Side-chain changes in a minibinder for a MarR family regulator

The starting design is a 70-residue minibinder with two helices, the second of which lies along the target, a MarR family transcriptional regulator.

Target sequence: MTTTSDPTAPGPEAPGTDAPGTDAPGTAAPAVAEGTRWLTAEQQRWWRAYLLGTAALQDALNRQLDADADISLSEYEILVRLSEAPRRTVRMSELAASVMHSRSRLTHTVSRMERRGLVERRACEDDGRGINCTLTPAGFDLLDRTAPGHVGAVRTHLVDLLSDEDFRVLGRVMERIAEGPRED

Starting design: SEELLRELRSLKRQMARNQRIIDRYERQIAAAGGEDDTVLEKAHVAEDRQSQLAAIYAAVLQHYLWERRQ

The two are predicted to dock like this:
């Protein structure tokens, strides 16, 4: 009996999705896959821990920013990205890619930020279809005032929970994930 | 196991509570003609949380079903 890796019925896909009749042995090395290479019980435990930990951190950071500055984590990330750009300006299309949101979602977020005077949008002078987003002095001032408290939240909810070695290992593994699968 | 079933029930309750928050924001957005960008941003945050809860639920369910096959 073969269990396909196609079904997405239980939420987001993870390696070894679905309730198949094929199973990985406990601590034994995984067999060469001819179908689905399911996660072991221990791998499933760490996968759940990863999901829980990232969710908890994101929730804590959103709560801190909401309480301290009436902004979301997404809005804070936009402020940071703009503050680091030449002339504090980024094209909307580039901004959407960098914060990994749909263009529609980004447009709504930027519209809120613009209404609050934190950013402003202008047509690109050399491209009638392009739109630039620029950080205003008020947006920079909000970022500057908020950053110390946000760093404190990052320490409380992540960095200070870990030894230096564990945080270094976390950084290394996340860099590897960001690099993606290797081509052989 | 009974622990995984308890976890699934807890996650269902959390998702239901968060869905009520999302539904409230959606009603506010509709009442404002789609123009309340502050409520839109809060809805985005709540929707992200719902997606994360769903992913955790799926992972726990997959583990529970895997145990039954063992």
């Amino acid at each position: 009996m073969t269990t396909t890796s196609d079904p997405t019925a239980p939420g987001p896909e993870a390696p070894g999705t679905d309730a198949p009749g094929t199973d990985a042995p406990g601590t034994a090395a995984p067999a060469v896959a001819e179908g689905t290479r399911w996660l072991t019980a221990e791998q499933q435990r760490w996968w759940r821990a990863y999901l829980l930990g990232t969710a908890a951190l994101q929730d804590a950071l959103n709560r801190q920013l909401d309480a301290d500055a009436d902004i979301s984590l997404s809005e804070y990330e936009i402020l940071v990205r703009l503050s680091e750009a030449p002339r504090r300006t980024v094209r909307m299309s580039e901004l959407a890619a960098s914060v990994m949101h749909s263009r529609s979602r980004l447009t709504h977020t930027v519209s809120r930020m613009e209404r609050r005077g934190l950013v402003e949008r202008r047509a690109c002078e050399d491209d009638g279809r392009g739109i630039n987003c620029t950080l205003t002095p008020a947006g920079f001032d909000l970022l500057d005032r908020t950053a110390p408290g946000h760093v404190g939240a990052v320490r409380t909810h992540l960095v200070d929970l870990l030894s230096d070695e564990d945080f270094r290992v976390l950084g290394r593994v996340m860099e590897r994930i960001a690099e993606g699968p290797r081509e052989d | 196991s009974e622990e995984l079933l308890r976890e699934l029930r807890s996650l269902k309750r959390q998702m239901a509570r968060n869905q009520r928050i999302i539904d409230r924001y959606e009603r506010q957005i509709a009442a404002a003609g789609g123009e309340d960008d502050t409520v839109l941003e809060k809805a985005h945050v709540a929707e992200d949380r719902q997606s994360q809860l769903a992913a955790i639920y799926a992972a726990v369910l997959q583990h529970y079903l895997w145990e039954r096959r063992q």

Early in helix 2, the binder's Asp37 and Thr38 meet the target's Arg112 and Arg115. Further along, Ile56 rests against the target's Leu51 and Leu52, while His63 and helix 1's Glu7 engage the target's Arg48. All structures and binding effects here are computed, with none measured by experiment. Each design is compared with the baseline, the best so far, beginning with this one.

What do Lys42Leu and Arg49His do in helix 2?

Result: The pair is predicted to be deleterious, and the baseline stays. Lys42 forms a salt bridge with the target's Asp66, and Arg49 grazes its Asp59. The variant cannot be placed reliably, but losing positive charge opposite these acids is a plausible cost.

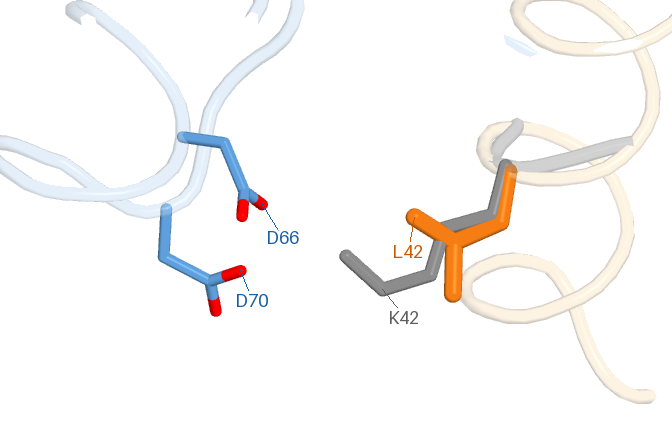
Lys42Leu overlaid on the baseline pose, with the old side chain gray, the new one orange and target Asp66 and Asp70 blue. Each close-up shows one of several predicted models, with close polar atoms joined by dashes; the description keeps to bonds found in a majority of the models.

How does Thr38Asp, early in helix 2, fare?

Result: The modelled interaction gets stronger, and this design becomes the baseline. Threonine's hydrogen bonds to the target's Arg112 and Arg115 become salt bridges as the binder shifts. A negative charge probably suits these neighbouring arginines.

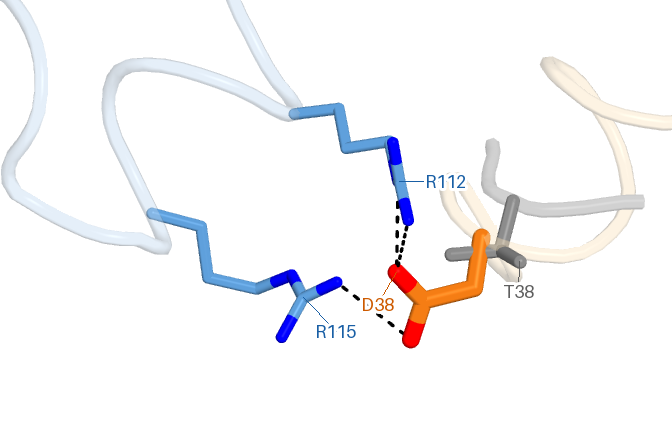
Thr38Asp beside target Arg112 and Arg115.

What happens with Ala59Trp, later in helix 2?

Result: This design is expected to be a weaker binder and is set aside. Alanine only brushes the target's Trp47, Arg48 and Leu51. Tryptophan lies against Trp47 and Leu51, but the binder moves and its His63 loses contact with the target's Gln44. The bulky ring may disturb more than it adds.

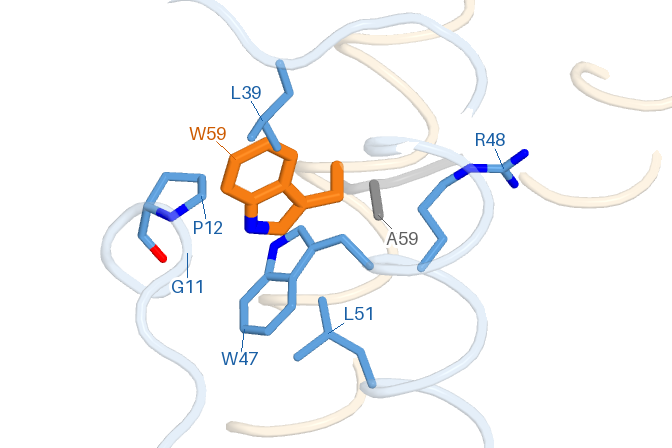
Ala59Trp with target residues including Trp47, Arg48 and Leu51.

What is the effect of Lys42Arg with Val45Glu?

Result: The modelled interaction gets weaker, so neither stays. In a shifted pose, Arg42 hardly reaches the target's Asp66, lysine's salt-bridge partner, and position 45 moves from the target's Asn62 to its Ser72. Keeping the charge at 42 does not preserve the bridge here, though either mutation could be responsible.

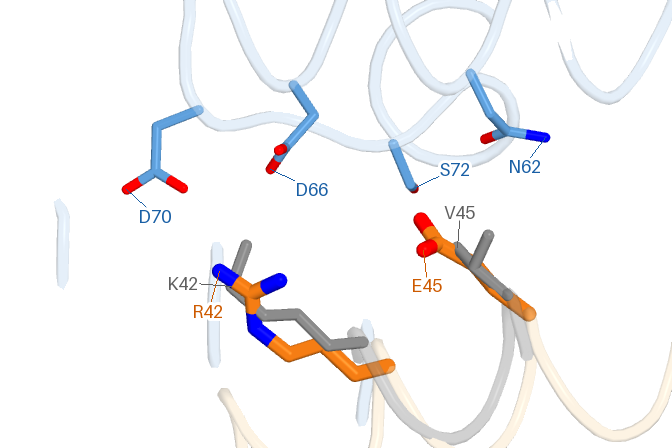
Val45Glu and Lys42Arg with target Asn62, Asp66, Asp70 and Ser72.

How do Gln52Asp and Ile56Glu fare in the middle of helix 2?

Result: They are expected to reduce affinity sharply and are dropped. In the baseline, Gln52 touches the target's Ala55 and hydrogen-bonds to its Gln58, while Ile56 covers its Leu51 and Leu52. The variant has no dependable pose. Burying a charge against leucines is probably costly, but that effect is not isolated.

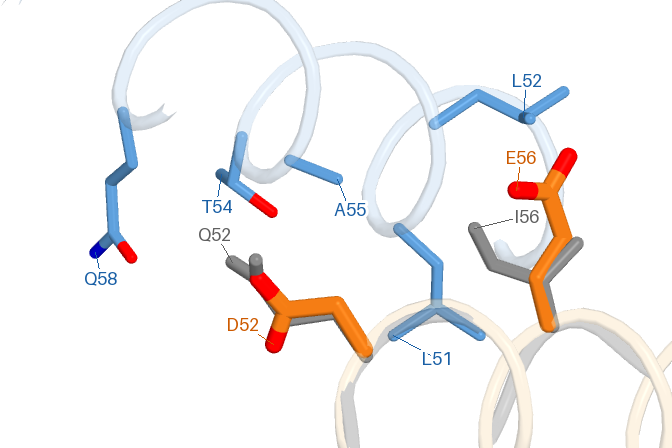
Gln52Asp and Ile56Glu overlaid on the baseline pose, with target Leu51, Leu52, Thr54, Ala55 and Gln58.

What follows from Asp38Gln, Ala54Trp and Gln62Met?

Result: The set is predicted to be deleterious, leaving the baseline unchanged. Gln38 gives up the salt bridges to the target's Arg112 and Arg115, while Trp54 and Met62 make only glancing contacts. The shifted binder gains a hydrogen bond from Asp37 to the target's Ser111 and contact between Tyr64 and the target's Pro25, apparently too little to compensate.

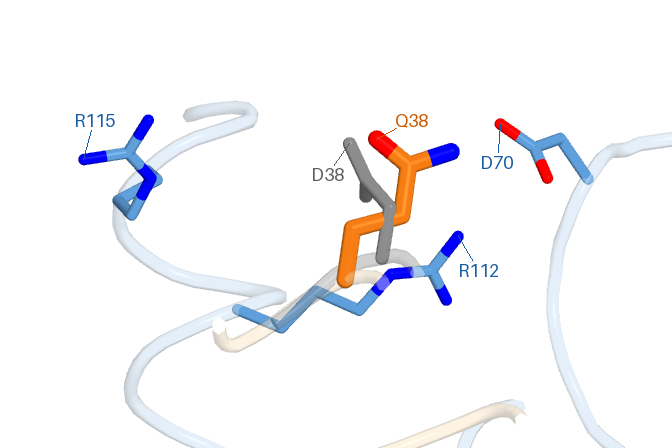
Asp38Gln with target Asp70, Arg112 and Arg115.

What does Val45Tyr do alone?

Result: Affinity is expected to fall, so valine stays. Tyrosine keeps contact with the target's Asn62 and adds a hydrogen bond to its Asp59. However, the binder shifts, and its Lys42 and Arg49 lose the salt bridges they make in the baseline to Asp66 and Asp59. The ring may be too large to fit between these pairs.

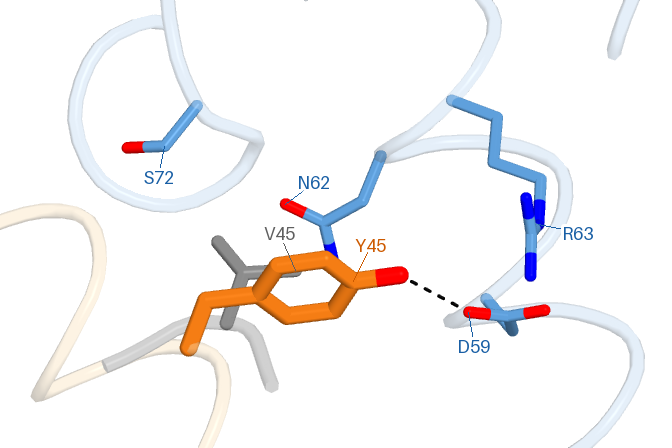
Val45Tyr with target Asp59, Asn62, Arg63 and Ser72.

How about Asp38Asn, Asp48Asn and His63Arg together?

Result: The modelled interaction weakens, and none is kept. Salt bridges from positions 38 and 48 give way to hydrogen bonds with the target's Arg112 and Arg105. In the altered pose, Arg63 brings positive charge beside the target's Arg48, which loses its bridge to the binder's Glu7. Each mutation plausibly worsens the charge match.

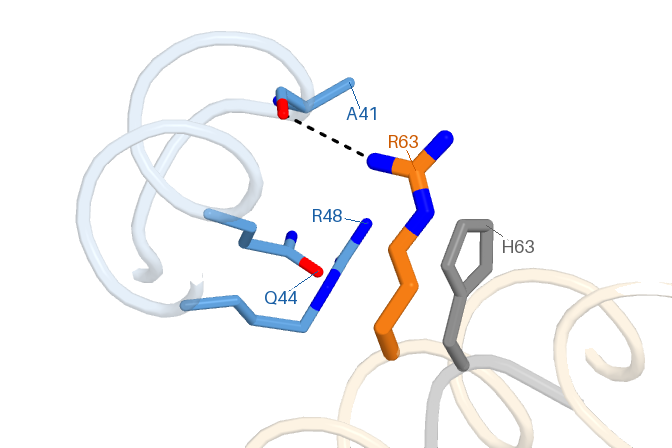
His63Arg with target Ala41, Gln44 and Arg48.

What comes of Asp38Ser, Val45Ala and Tyr57Phe?

Result: This design is expected to be a much weaker binder and is discarded. It removes the charge facing the target's Arg112 and Arg115 and trims the side chain against its Asn62. The binder's Tyr57 has no consistent target contact to lose. Without a trustworthy pose, the cause remains uncertain.

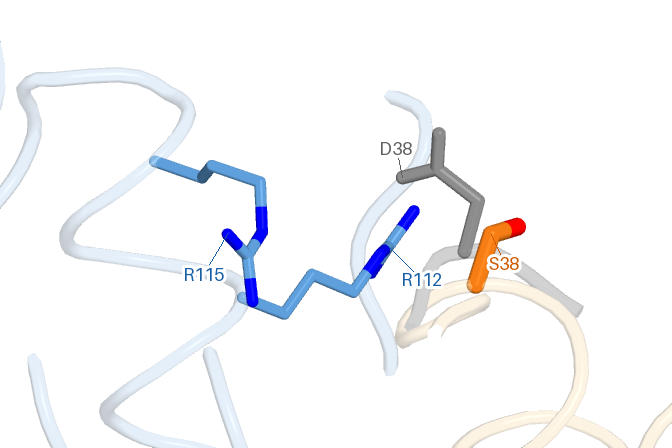
Asp38Ser with target Arg112 and Arg115.

How does Asp37Tyr, near the start of helix 2, fare?

Result: It is expected to enhance affinity and joins the baseline. Aspartate touches the target's Arg112 and forms a salt bridge with its Arg115, whereas tyrosine spreads across His108, Ser111 and both arginines. The binder's Asp38 also loses its bridge to Arg115, so the ring's broad contact seems to outweigh the lost charge pairing.

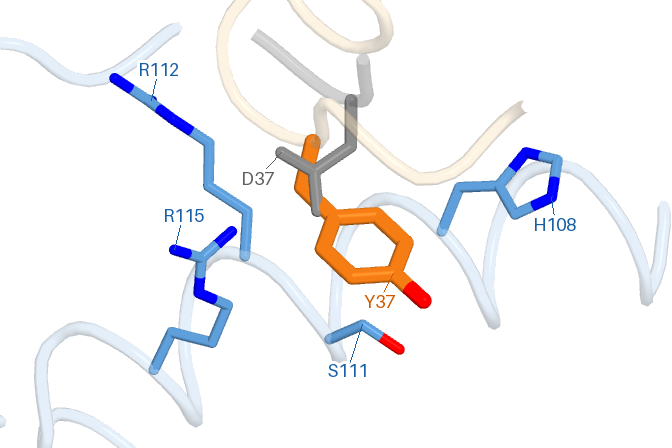
Asp37Tyr with target His108, Ser111, Arg112 and Arg115.

What do Arg9Val, His44Tyr and His63Ser do?

Result: The modelled interaction gets far weaker, and the baseline holds. Arg9, in helix 1, has no regular target partner, His44 leans on the target's Arg105, and His63 engages its Gln44 and Arg48. Serine may be too short to replace His63, but the variant's placement is too uncertain to confirm this.

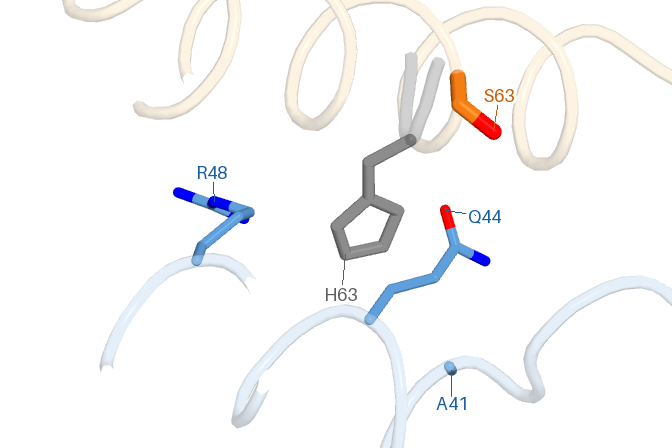
His63Ser overlaid on the baseline pose, with target Ala41, Gln44 and Arg48.

What is the effect of Ala16Leu in helix 1?

Result: It is predicted to be neutral and is not adopted. The pose moves, but neither side chain keeps contact with the target, which probably explains why the extra bulk matters little.

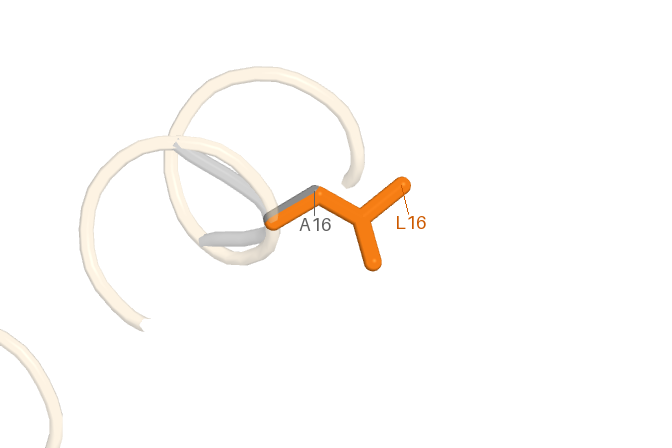
Ala16Leu, with the old binder overlaid on the new pose and no target residue close enough to draw.

What happens with Val60Thr and Arg69Ser, toward the binder's C-terminus?

Result: The pair is predicted to be beneficial, and both enter the baseline. Threonine, similar to valine in size, keeps contact with the target's Arg48 and adds a hydrogen bond. The binder's His63 also settles against that arginine as the pose adjusts. Ser69 loses arginine's faint contact with the target's Thr22. Better engagement of Arg48 may explain the gain, though neither mutation is tested alone.

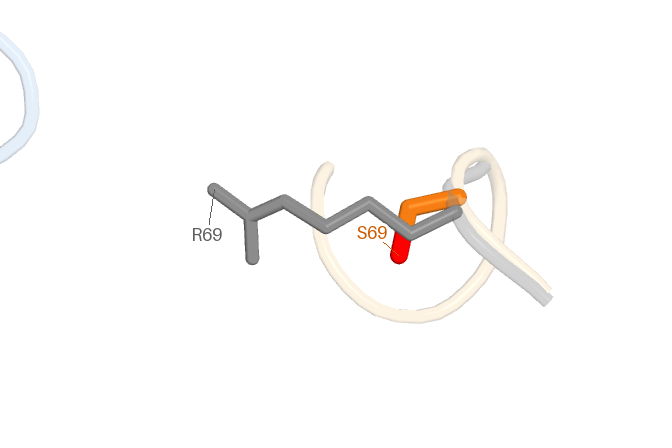
Arg69Ser, with the old binder overlaid on the new pose and no target residue within drawing range.

How do Asp48Glu, Ser51Leu and Trp66Val fare?

Result: They are expected to reduce affinity greatly and are left out. In the baseline, Asp48 pairs with the target's Arg105, Trp66 lies on its Ala41 and Gln44, and Ser51 has no lasting contact. No reliable pose emerges. A longer acid might fit poorly, and valine offers much less surface than tryptophan.

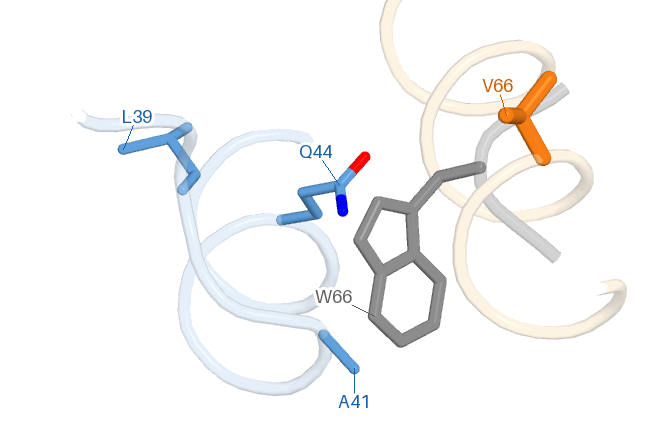
Trp66Val overlaid on the baseline pose, with target Leu39, Ala41 and Gln44.

What follows from Glu7Lys, Glu41Tyr and Gln62Asn?

Result: The combination is predicted to be strongly deleterious, so the baseline stands. Lys7 reverses the charge facing the target's Arg48. Tyr41 replaces a glutamate hydrogen-bonded to the target's Thr109 and loop residue Ser72, while Gln62 has only marginal contacts to lose. Repulsion and crowding are plausible, but the variant cannot be positioned with confidence.

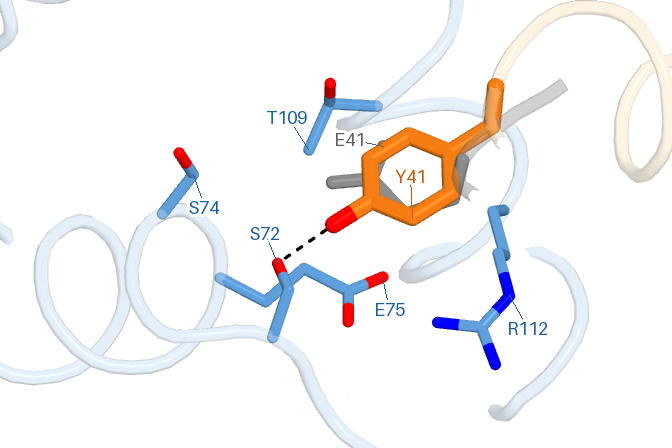
Glu41Tyr with target Ser72, Ser74, Glu75, Thr109 and Arg112.

What do Tyr37Asp, His44Tyr and Gln52Ala do together?

Result: The modelled interaction is about as strong as before, and the baseline is retained. In a shifted pose, Asp37 trades the ring's broad contact for a salt bridge to the target's Arg115. Tyr44 still touches the target's Arg105 and adds contact and a hydrogen bond with its His108. Ala52 loses the hydrogen bond to the target's Gln58. Gains and losses may cancel, and Tyr44 appears tolerable in this setting.

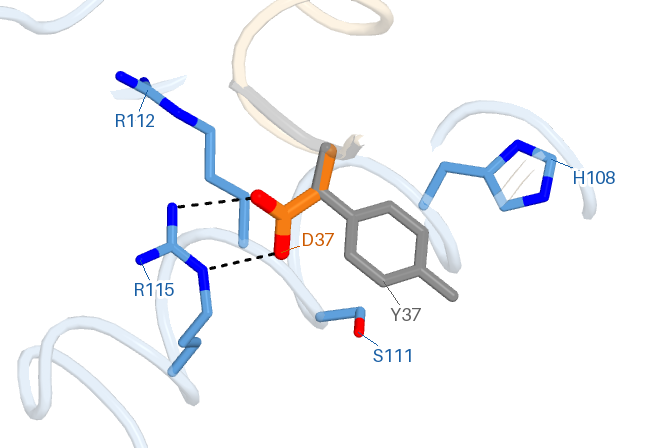
Tyr37Asp with target His108, Ser111, Arg112 and Arg115.

How about Asp38Thr, Ser51Asn and Arg68Leu?

Result: This design is expected to be a stronger binder and becomes the baseline. Thr38 replaces the salt bridge to the target's Arg112 with a hydrogen bond and close contact. Asn51 skims the target's Thr2, position 68 remains without a steady partner, and a shift brings the binder's His44 against the target's His108. These contacts do not clearly explain the gain, although charge at 38 may matter less once Tyr37 is present.

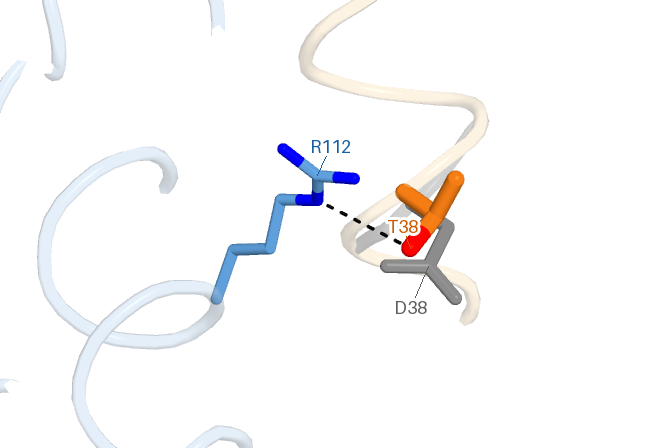
Asp38Thr beside target Arg112.

That design is the best overall and is expected to be a far stronger binder than the start, with a confidently modelled interface. It carries Asp37Tyr, Ser51Asn, Val60Thr, Arg68Leu and Arg69Ser, with position 38 back at threonine.

Final design: SEELLRELRSLKRQMARNQRIIDRYERQIAAAGGEDYTVLEKAHVAEDRQNQLAAIYAATLQHYLWELSQ

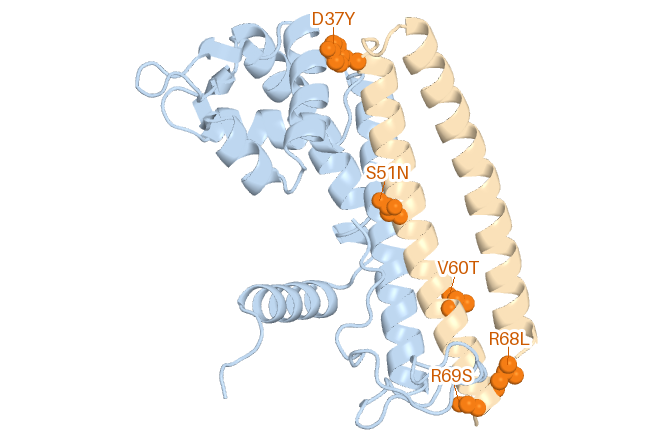
The final complex, with the target pale blue, the binder pale orange and side chains that differ from the start as orange spheres.

For this target, the predictions favor a helix that combines matched charges with well-fitted packing. At one end, they favor tyrosine at binder position 37, lying across the target's His108, Ser111, Arg112 and Arg115. Position 38 suits aspartate or threonine, depending on the other mutations. The binder's Glu7 and Asp48 supply acids for the target's Arg48 and Arg105, while its Lys42 and Arg49 supply bases for Asp66 and Asp59.

The favored designs also keep hydrogen-bonding Glu41 and His63, compact Val45, hydrophobic Ile56 and aromatic Trp66. Threonine at 60 is favored together with Ser69, although its hydrogen bond to the target's Arg48 is not among the final contacts. The predictions argue against large rings at 45 and 59, an acid facing the target's leucines, positive charge near its Arg48, and removing the bases opposite its aspartates. Only the preferences at 37, 38, 45 and 59 have support from single mutations, and the rest are inferred from contacts and combined changes.